Target, a TssQ family T6SS-associated lipoprotein from Oxalobacteraceae: MKYFYFSRLAKTCIFALASVLLLGCDTAPKSTATKTPAKAKESKTATSSSETTAPVSATANPTSASAAASTVTASNSAADAQALKDGVLLYNNGDYNGAIKLLGSPAIVTSKNKAIKLDALKYSAFSYCVTAKAQLCRQQFDRAFKLDPNFKLSTAEIGHPIWGPEFSRSKTAQTK

Starting design, a 64-residue minibinder: SDLSPDEEIQYLYMMEDLMEELKARGASPEAVDRLAERLLALYEQNPEAFKRVLEAMMKKLAKD

Predicted structure:
């Protein structure tokens, strides 16, 4: 019944070493009076324009991917669903590195919710592919197929010129 | 030695694979869950230490 005693590693000693090594070197003398009234600030840019505020169109509400899966066991850690939502939002805003970080966060990676994990793998793959990390992109698709052999992209997603080829390679690798 | 965000994520997925492998080798789910919790705490405190511990565990399993 003894499994793993590596946890005796005691986090104690590791902590002390890593601090403070990278102090900036330039300790400027300080004591500089900061009493300079600004005297600048005369910008006379006249930009009067009434904007054509486009009427906001109801772009789909992005909700609910999780609703379908939760019929049964609500084992939700709100953290996994929140991380997925925020990661997809970063992806939609073009912050691909931020999306990758959230979509690969511990809350998602260890989630028991397969649908959340699949969506996170999908959007991570998209983010890796569009940032020219094709190897990591394919790796995410491979993980998705391992988790669910019937994993698919939607019709809007499957023909994409950047990740479509990587998805196809990952899918083909499963059938051999 | 800098651990990029991409590498951190890869090690998190390697941890998941390790947990599944330990269960397949007969470790109880409860013991695996406790180990995962401790590894995650280590990850939050020191990702490089997390990486090293994970690599050591993978080497041990590969030796079997």
């Amino acid at each position: 019944m003894k499994y793993f005693y590596f946890s005796r590693l005691a986090k104690t000693c590791i902590f002390a070493l890593a601090s403070v090594l990278l102090l900036g070197c330039d300790t400027a003398p300080k004591s500089t009076a900061t009493k300079t009234p600004a005297k600048a600030k005369e910008s006379k840019t006249a930009t009067s324009s009434s904007e054509t505020t486009a009427p906001v169109s109801a772009t789909a509400n992005p909700t609910s991917a999780s609703a379908a899966a939760s019929t049964v066991t609500a084992s939700n850690s709100a953290a996994d669903a929140q991380a997925l939502k925020d990661g997809v939002l970063l992806y939609n805003n073009g912050d691909y590195n931020g999306a990758i970080k959230l979509l690969g966060s511990p809350a998602i990676v260890t989630s028991k919710n397969k649908a959340i994990k699949l969506d996170a793998l999908k959007y991570s793959a998209f983010s890796y592919c569009v940032t020219a990390k094709a190897q990591l992109c394919r790796q995410q698709f491979d993980r998705a197929f391992k988790l669910d052999p019937n994993f698919k992209l939607s019709t809007a997603e499957i023909g994409h010129p950047i990740w479509g080829p990587e998805f196809s390679r990952s899918k083909t690798a499963q059938t051999k | 030695s800098d651990l990029s965000p991409d590498e951190e994520i890869q090690y998190l997925y390697m941890m998941e694979d390790l947990m599944e492998e330990l269960k397949a080798r007969g470790a109880s789910p409860e013991a695996v869950d406790r180990l995962a919790e401790r590894l995650l705490a280590l990850y939050e405190q020191n990702p490089e230490a997390f990486k090293r511990v994970l690599e050591a565990m993978m080497k041990k399993l590969a030796k079997d």

All structures and effects described here were predicted, and none came from binding measurements.

The site was largely helical. The binder's first helix placed Asp6 against target Tyr128, Leu136 and Lys133, Ile9 against Ile100 and Gly104, and Gln10 against Leu136. Further along, binder Leu12, Tyr13 and Glu16 gathered around target Val109, while Leu40 and Tyr43 of the second helix met target Pro106. Each variant was built on, and compared with, the parent sequence, meaning the best design up to that point. Substitutions always refer to the binder.

## Variant 1: position 35

With leucine 35 to isoleucine, the binder was predicted to bind about as tightly as before. Neither side chain at this second-helix position made steady contact with the target. The pose shifted and binder Glu16 gained a salt bridge to target Lys117, but without evident benefit, and the substitution was not kept.

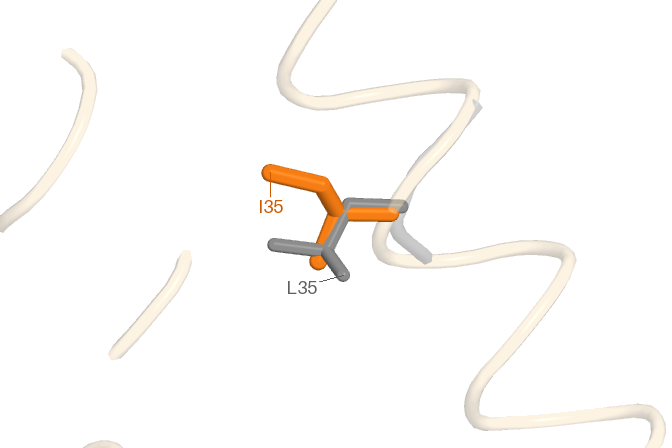
Leucine 35 to isoleucine, with the old side chain gray and the new one orange; target residues, blue in the close-ups, are too distant to appear here. In every panel, a dashed line is a polar contact in that particular model; the text follows the consensus of the predictions, so the two can differ.

## Variant 2: positions 6 and 9

Together, aspartate 6 to glycine and isoleucine 9 to asparagine severely compromised predicted binding. No reliable pose emerged. Asp6 had formed a salt bridge with target Lys133, and Ile9 had covered Ile100 and Gly104. Glycine removes a side chain and destabilizes helices, while asparagine puts a polar amide against a nonpolar surface, so either could have been responsible.

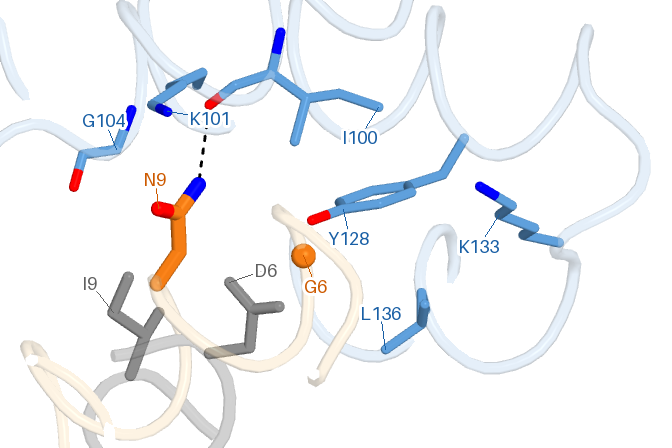
Aspartate 6 to glycine and isoleucine 9 to asparagine, with target Ile100, Gly104, Tyr128, Lys133 and Leu136.

## Variant 3: position 12

Predicted affinity after leucine 12 to lysine stood far below that of the parent sequence. Leu12 had rested on target Pro106 and Val109, whereas the variant could not be placed with confidence. Neither target side chain can compensate a charge, which probably made lysine costly to bury there.

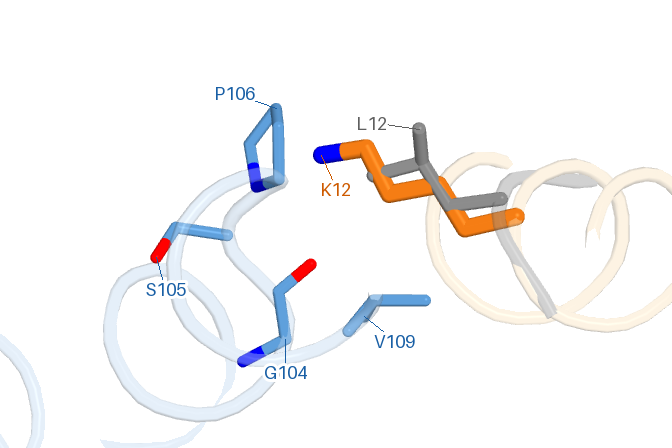
Leucine 12 to lysine, overlaid on the earlier pose beside target Gly104, Ser105, Pro106 and Val109.

## Variant 4: position 12

Changing leucine 12 to phenylalanine made the binder bind worse in the model. The ring kept both contacts, but the pose moved and binder Tyr43 lost target Pro106. A new hydrogen bond from binder Tyr13 to target Gln140 and a Glu16 salt bridge to target Lys117 did not compensate. The larger, flatter side chain probably fitted less well than leucine.

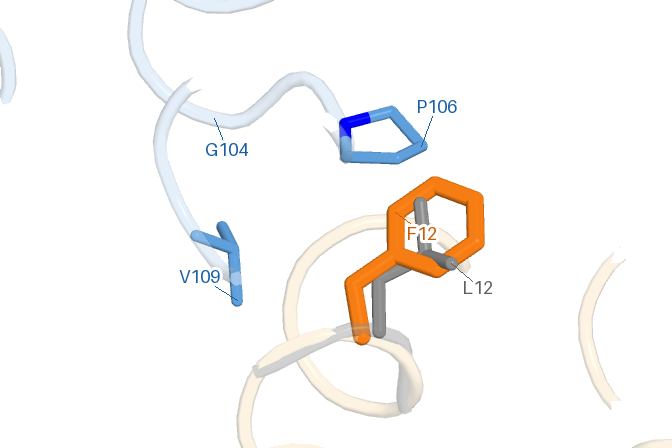
Leucine 12 to phenylalanine, with target Gly104, Pro106 and Val109.

## Variant 5: position 38

With arginine 38 to threonine, the binder was expected to hold the target about as tightly. This second-helix position had no lasting target contact before or after, which may explain why losing a positive charge mattered little. The parent sequence was retained.

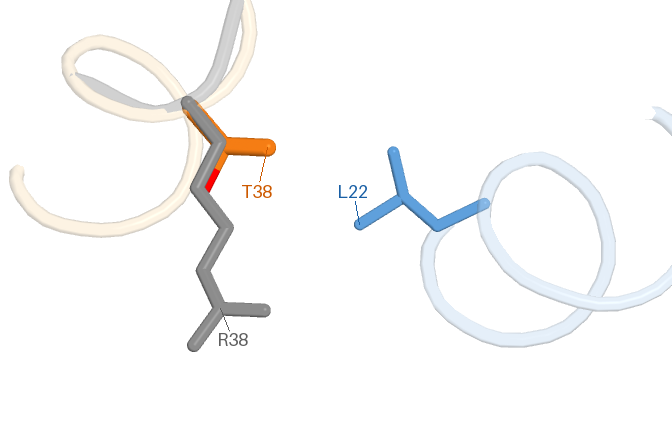
Arginine 38 to threonine, with target Leu22.

## Variant 6: position 13

Tyrosine 13 to phenylalanine appeared to weaken predicted binding. Both rings lay against target Val109, Leu121 and Arg143, although the pose shifted. The hydroxyl may have suited the polar surroundings of Arg143, but it had no identified hydrogen bond in the parent sequence, so the contacts did not explain the loss.

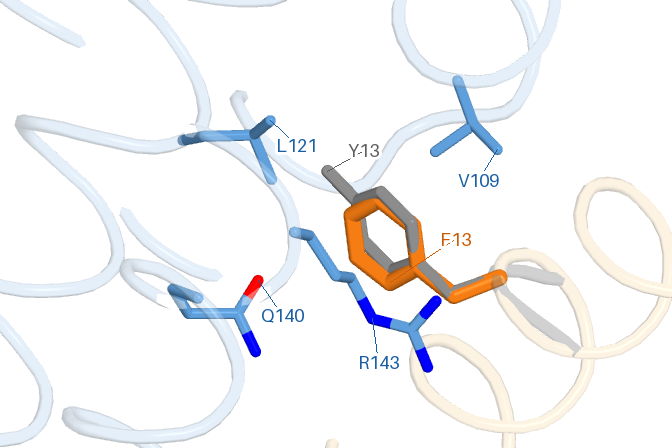
Tyrosine 13 to phenylalanine, with target Val109, Leu121, Gln140 and Arg143.

## Variant 7: positions 9 and 13

Computed affinity after isoleucine 9 to leucine and tyrosine 13 to histidine fell far below that of the parent sequence. The model settled on no dependable arrangement. Leucine changed the shape presented to target Ile100 and Gly104, while histidine offered Val109 and Leu121 a smaller, more polar ring. This variant could not separate the two effects.

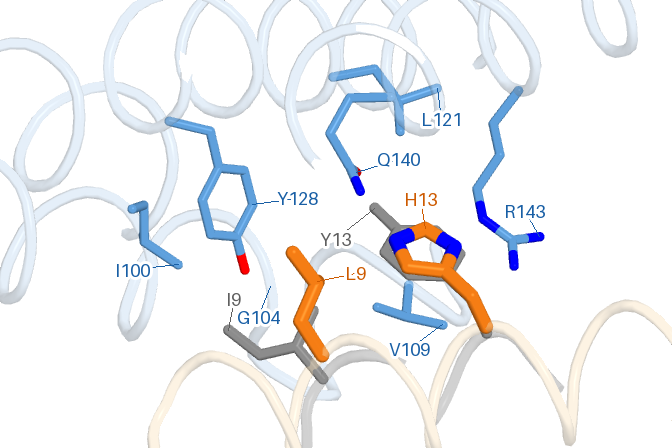
Isoleucine 9 to leucine and tyrosine 13 to histidine, with target Ile100, Gly104, Val109, Leu121 and Arg143.

## Variant 8: position 63

Changing lysine 63 to alanine made little difference to modelled binding. Near the end of the third helix, neither residue engaged the target consistently, so there was apparently no interaction to lose. The substitution was not carried forward.

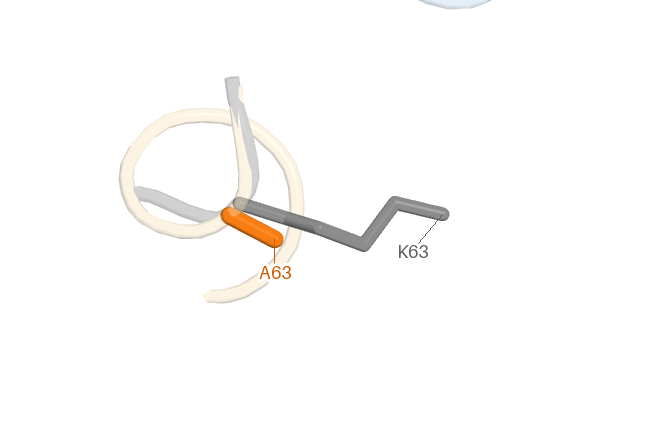
Lysine 63 to alanine, with no target residue near enough to be drawn.

## Variant 9: position 10

With glutamine 10 to aspartate, the binder was predicted to bind more tightly. Gln10 had leaned on target Leu136, whereas Asp10 formed a salt bridge with Arg143, a plausible source of the gain. In the shifted pose, binder Pro5 reached target Lys101 and Glu16 paired with target Lys117, while binder Asp6 left Leu136. This variant became the parent sequence.

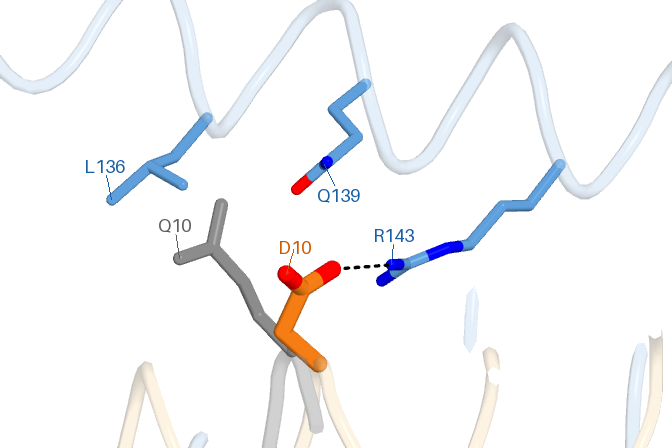
Glutamine 10 to aspartate, with target Leu136, Gln139 and Arg143.

## Variant 10: positions 5 and 36

Together, proline 5 to isoleucine and alanine 36 to arginine boosted predicted binding. Ile5 kept proline's contact with target Lys101, whose long carbon chain can accommodate a nonpolar neighbor. Arg36 reached from the second helix to target Thr110, where alanine had made no steady contact, but also brought positive charge close to target Lys112.

Binder Asp6 regained target Leu136, while salt bridges from binder Glu16 to Lys117 and binder Asp33 to Lys112 disappeared. Better packing may have outweighed these electrostatic costs, though neither substitution could be credited alone. Both entered the parent sequence.

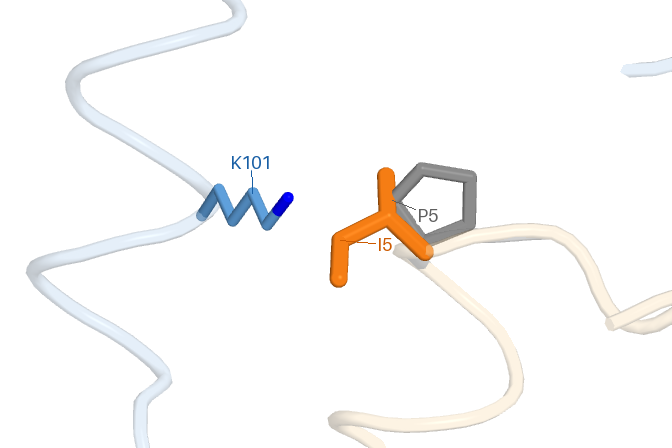
Proline 5 to isoleucine, with target Lys101.

## Variant 11: position 29

Predicted affinity after proline 29 to glutamate stood roughly level with that of the parent sequence. Proline had made no steady contact from the second helix, and glutamate only grazed target Lys112, perhaps too loosely for the opposite charges to help. Binder Asp10 also gained a hydrogen bond to target Gln139, but the variant was not adopted.

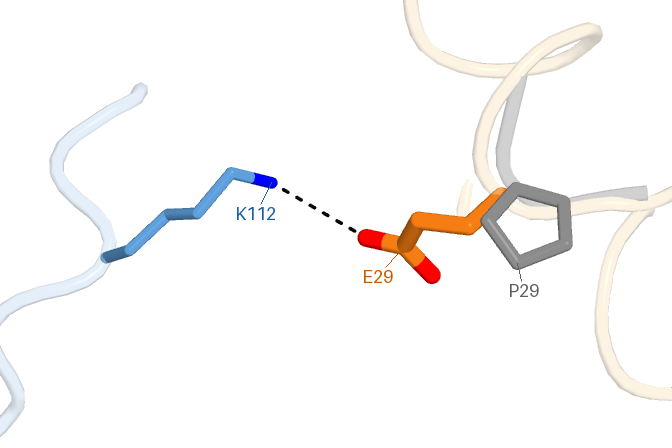
Proline 29 to glutamate, with target Lys112.

## Variant 12: position 6

Changing aspartate 6 to tyrosine made the binder bind much worse in the model. In the parent sequence, Asp6 hydrogen-bonded to target Tyr128 and sat against Tyr128 and Leu136. Tyrosine touched both, and Lys133 as well, but lost the hydrogen bond as the pose shifted. Aromatic bulk seemed a poor replacement for a small carboxylate near that lysine.

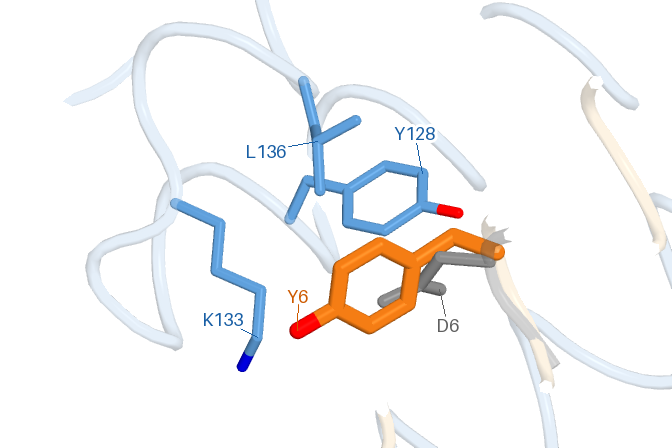
Aspartate 6 to tyrosine, with target Tyr128, Lys133 and Leu136.

## Variant 13: positions 6 and 64

With aspartate 6 to tyrosine and aspartate 64 to glutamine, the binder was expected to bind less tightly. Tyr6 again lacked the hydrogen bond, this time spreading over target Ile100 as well as Tyr128, Lys133 and Leu136. Gln64, at the binder's tail, brushed target Cys13, where aspartate had no steady partner. The loss was milder than with Tyr6 alone, but so faint a contact hardly explained the difference.

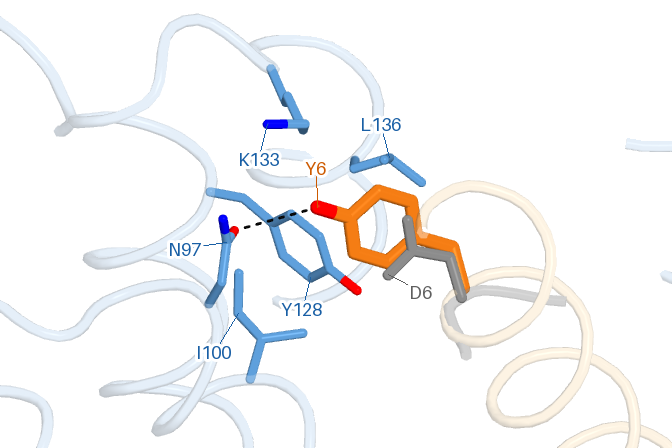
Aspartate 6 to tyrosine, with target Asn97, Ile100, Tyr128, Lys133 and Leu136.

## Variant 14: position 9

Isoleucine 9 to leucine severely compromised computed binding. Leucine kept the contact with target Gly104 but lost Ile100, and the pose moved. The two side chains are isomers, so branching rather than size probably determined the fit. This substitution might also have accounted for much of the loss in variant 7.

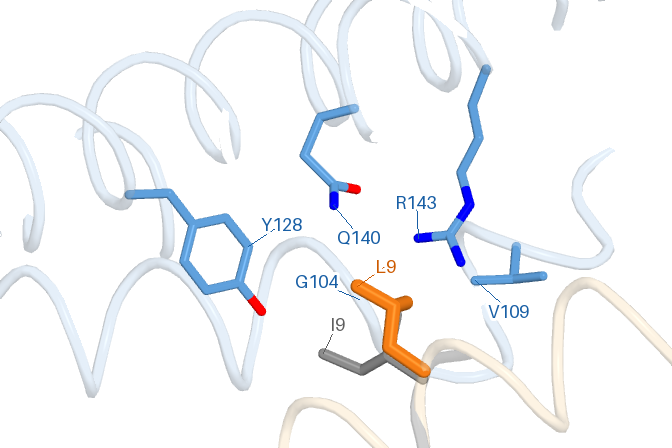
Leucine 9 replacing isoleucine, with target Gly104, Val109, Tyr128, Gln140 and Arg143.

## Variant 15: position 40

Modelled affinity after leucine 40 to isoleucine stood about level with that of the parent sequence. Leu40 had lain against target Thr110, whereas Ile40 met Pro106 in a shifted pose. Trading one packing contact for another suggested a less shape-selective site than position 9. Leucine was retained.

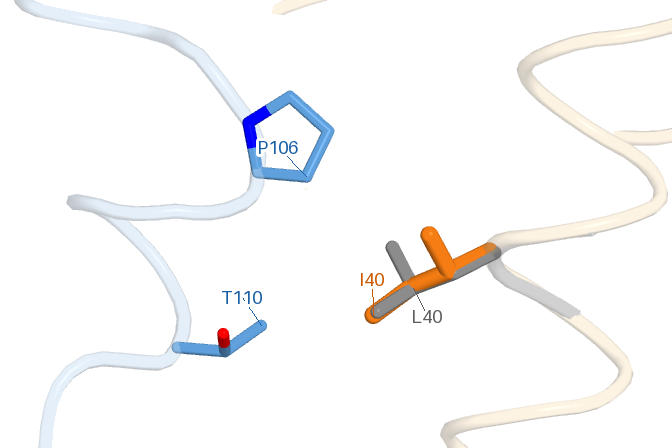
Leucine 40 to isoleucine, with target Pro106 and Thr110.

## Variant 16: position 6

Changing aspartate 6 to phenylalanine made predicted binding much worse. The ring touched target Ile100, Tyr128, Lys133 and Leu136, but could not reproduce aspartate's hydrogen bond to Tyr128. As with tyrosine, broader contact apparently failed to replace a compact, charged partner.

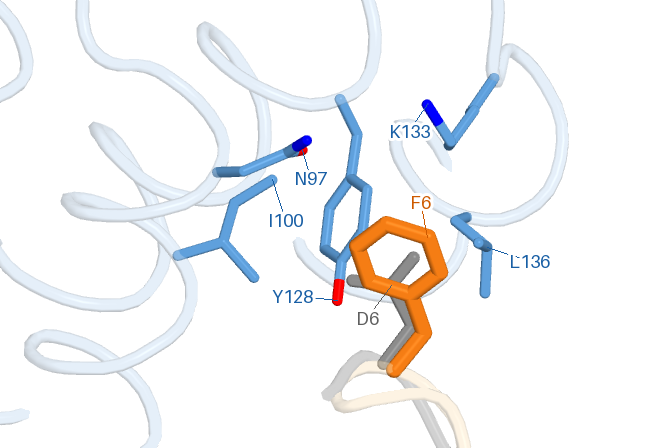
Aspartate 6 to phenylalanine, with target Asn97, Ile100, Tyr128, Lys133 and Leu136.

## Best design and target preferences

Variant 10 was the best design overall: SDLSIDEEIDYLYMMEDLMEELKARGASPEAVDRLRERLLALYEQNPEAFKRVLEAMMKKLAKD

It carried proline 5 to isoleucine, glutamine 10 to aspartate and alanine 36 to arginine. Its interface was modelled with confidence, and its predicted binding was far better than that of the starting design.

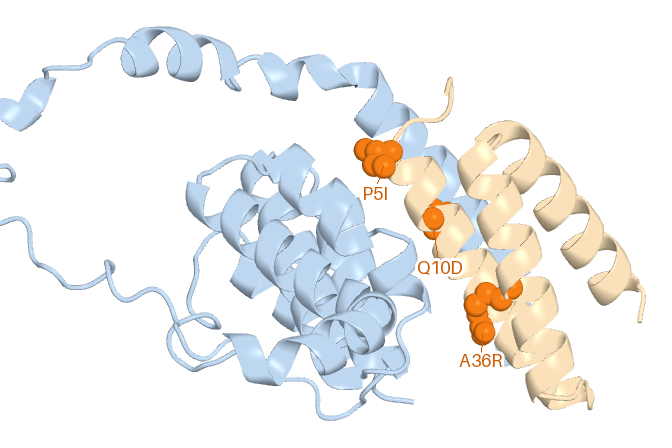
The final complex, with the target pale blue, the binder pale orange and the side chains that differ from the start as orange spheres.

The predictions favored a first helix that combined closely fitted nonpolar residues with well-placed acids. The packing came from binder Ile9 on target Ile100 and Gly104, Leu12 on Pro106 and Val109, and Tyr13 on Val109, Leu121 and Arg143. The preferred acids were binder Asp6, hydrogen-bonded to target Tyr128, and Asp10, paired with Arg143. Binder Asp17 also formed a salt bridge with target Lys146, but was never varied.

Around this core, binder Ile5 and Arg36 were favored as a pair, and position 40 accepted leucine or isoleucine. The substitutions tried at positions 29, 35, 38 and 63 made little difference. The predictions argued against aromatic rings at position 6, leucine at 9, lysine or phenylalanine at 12, and removal of the hydroxyl at 13.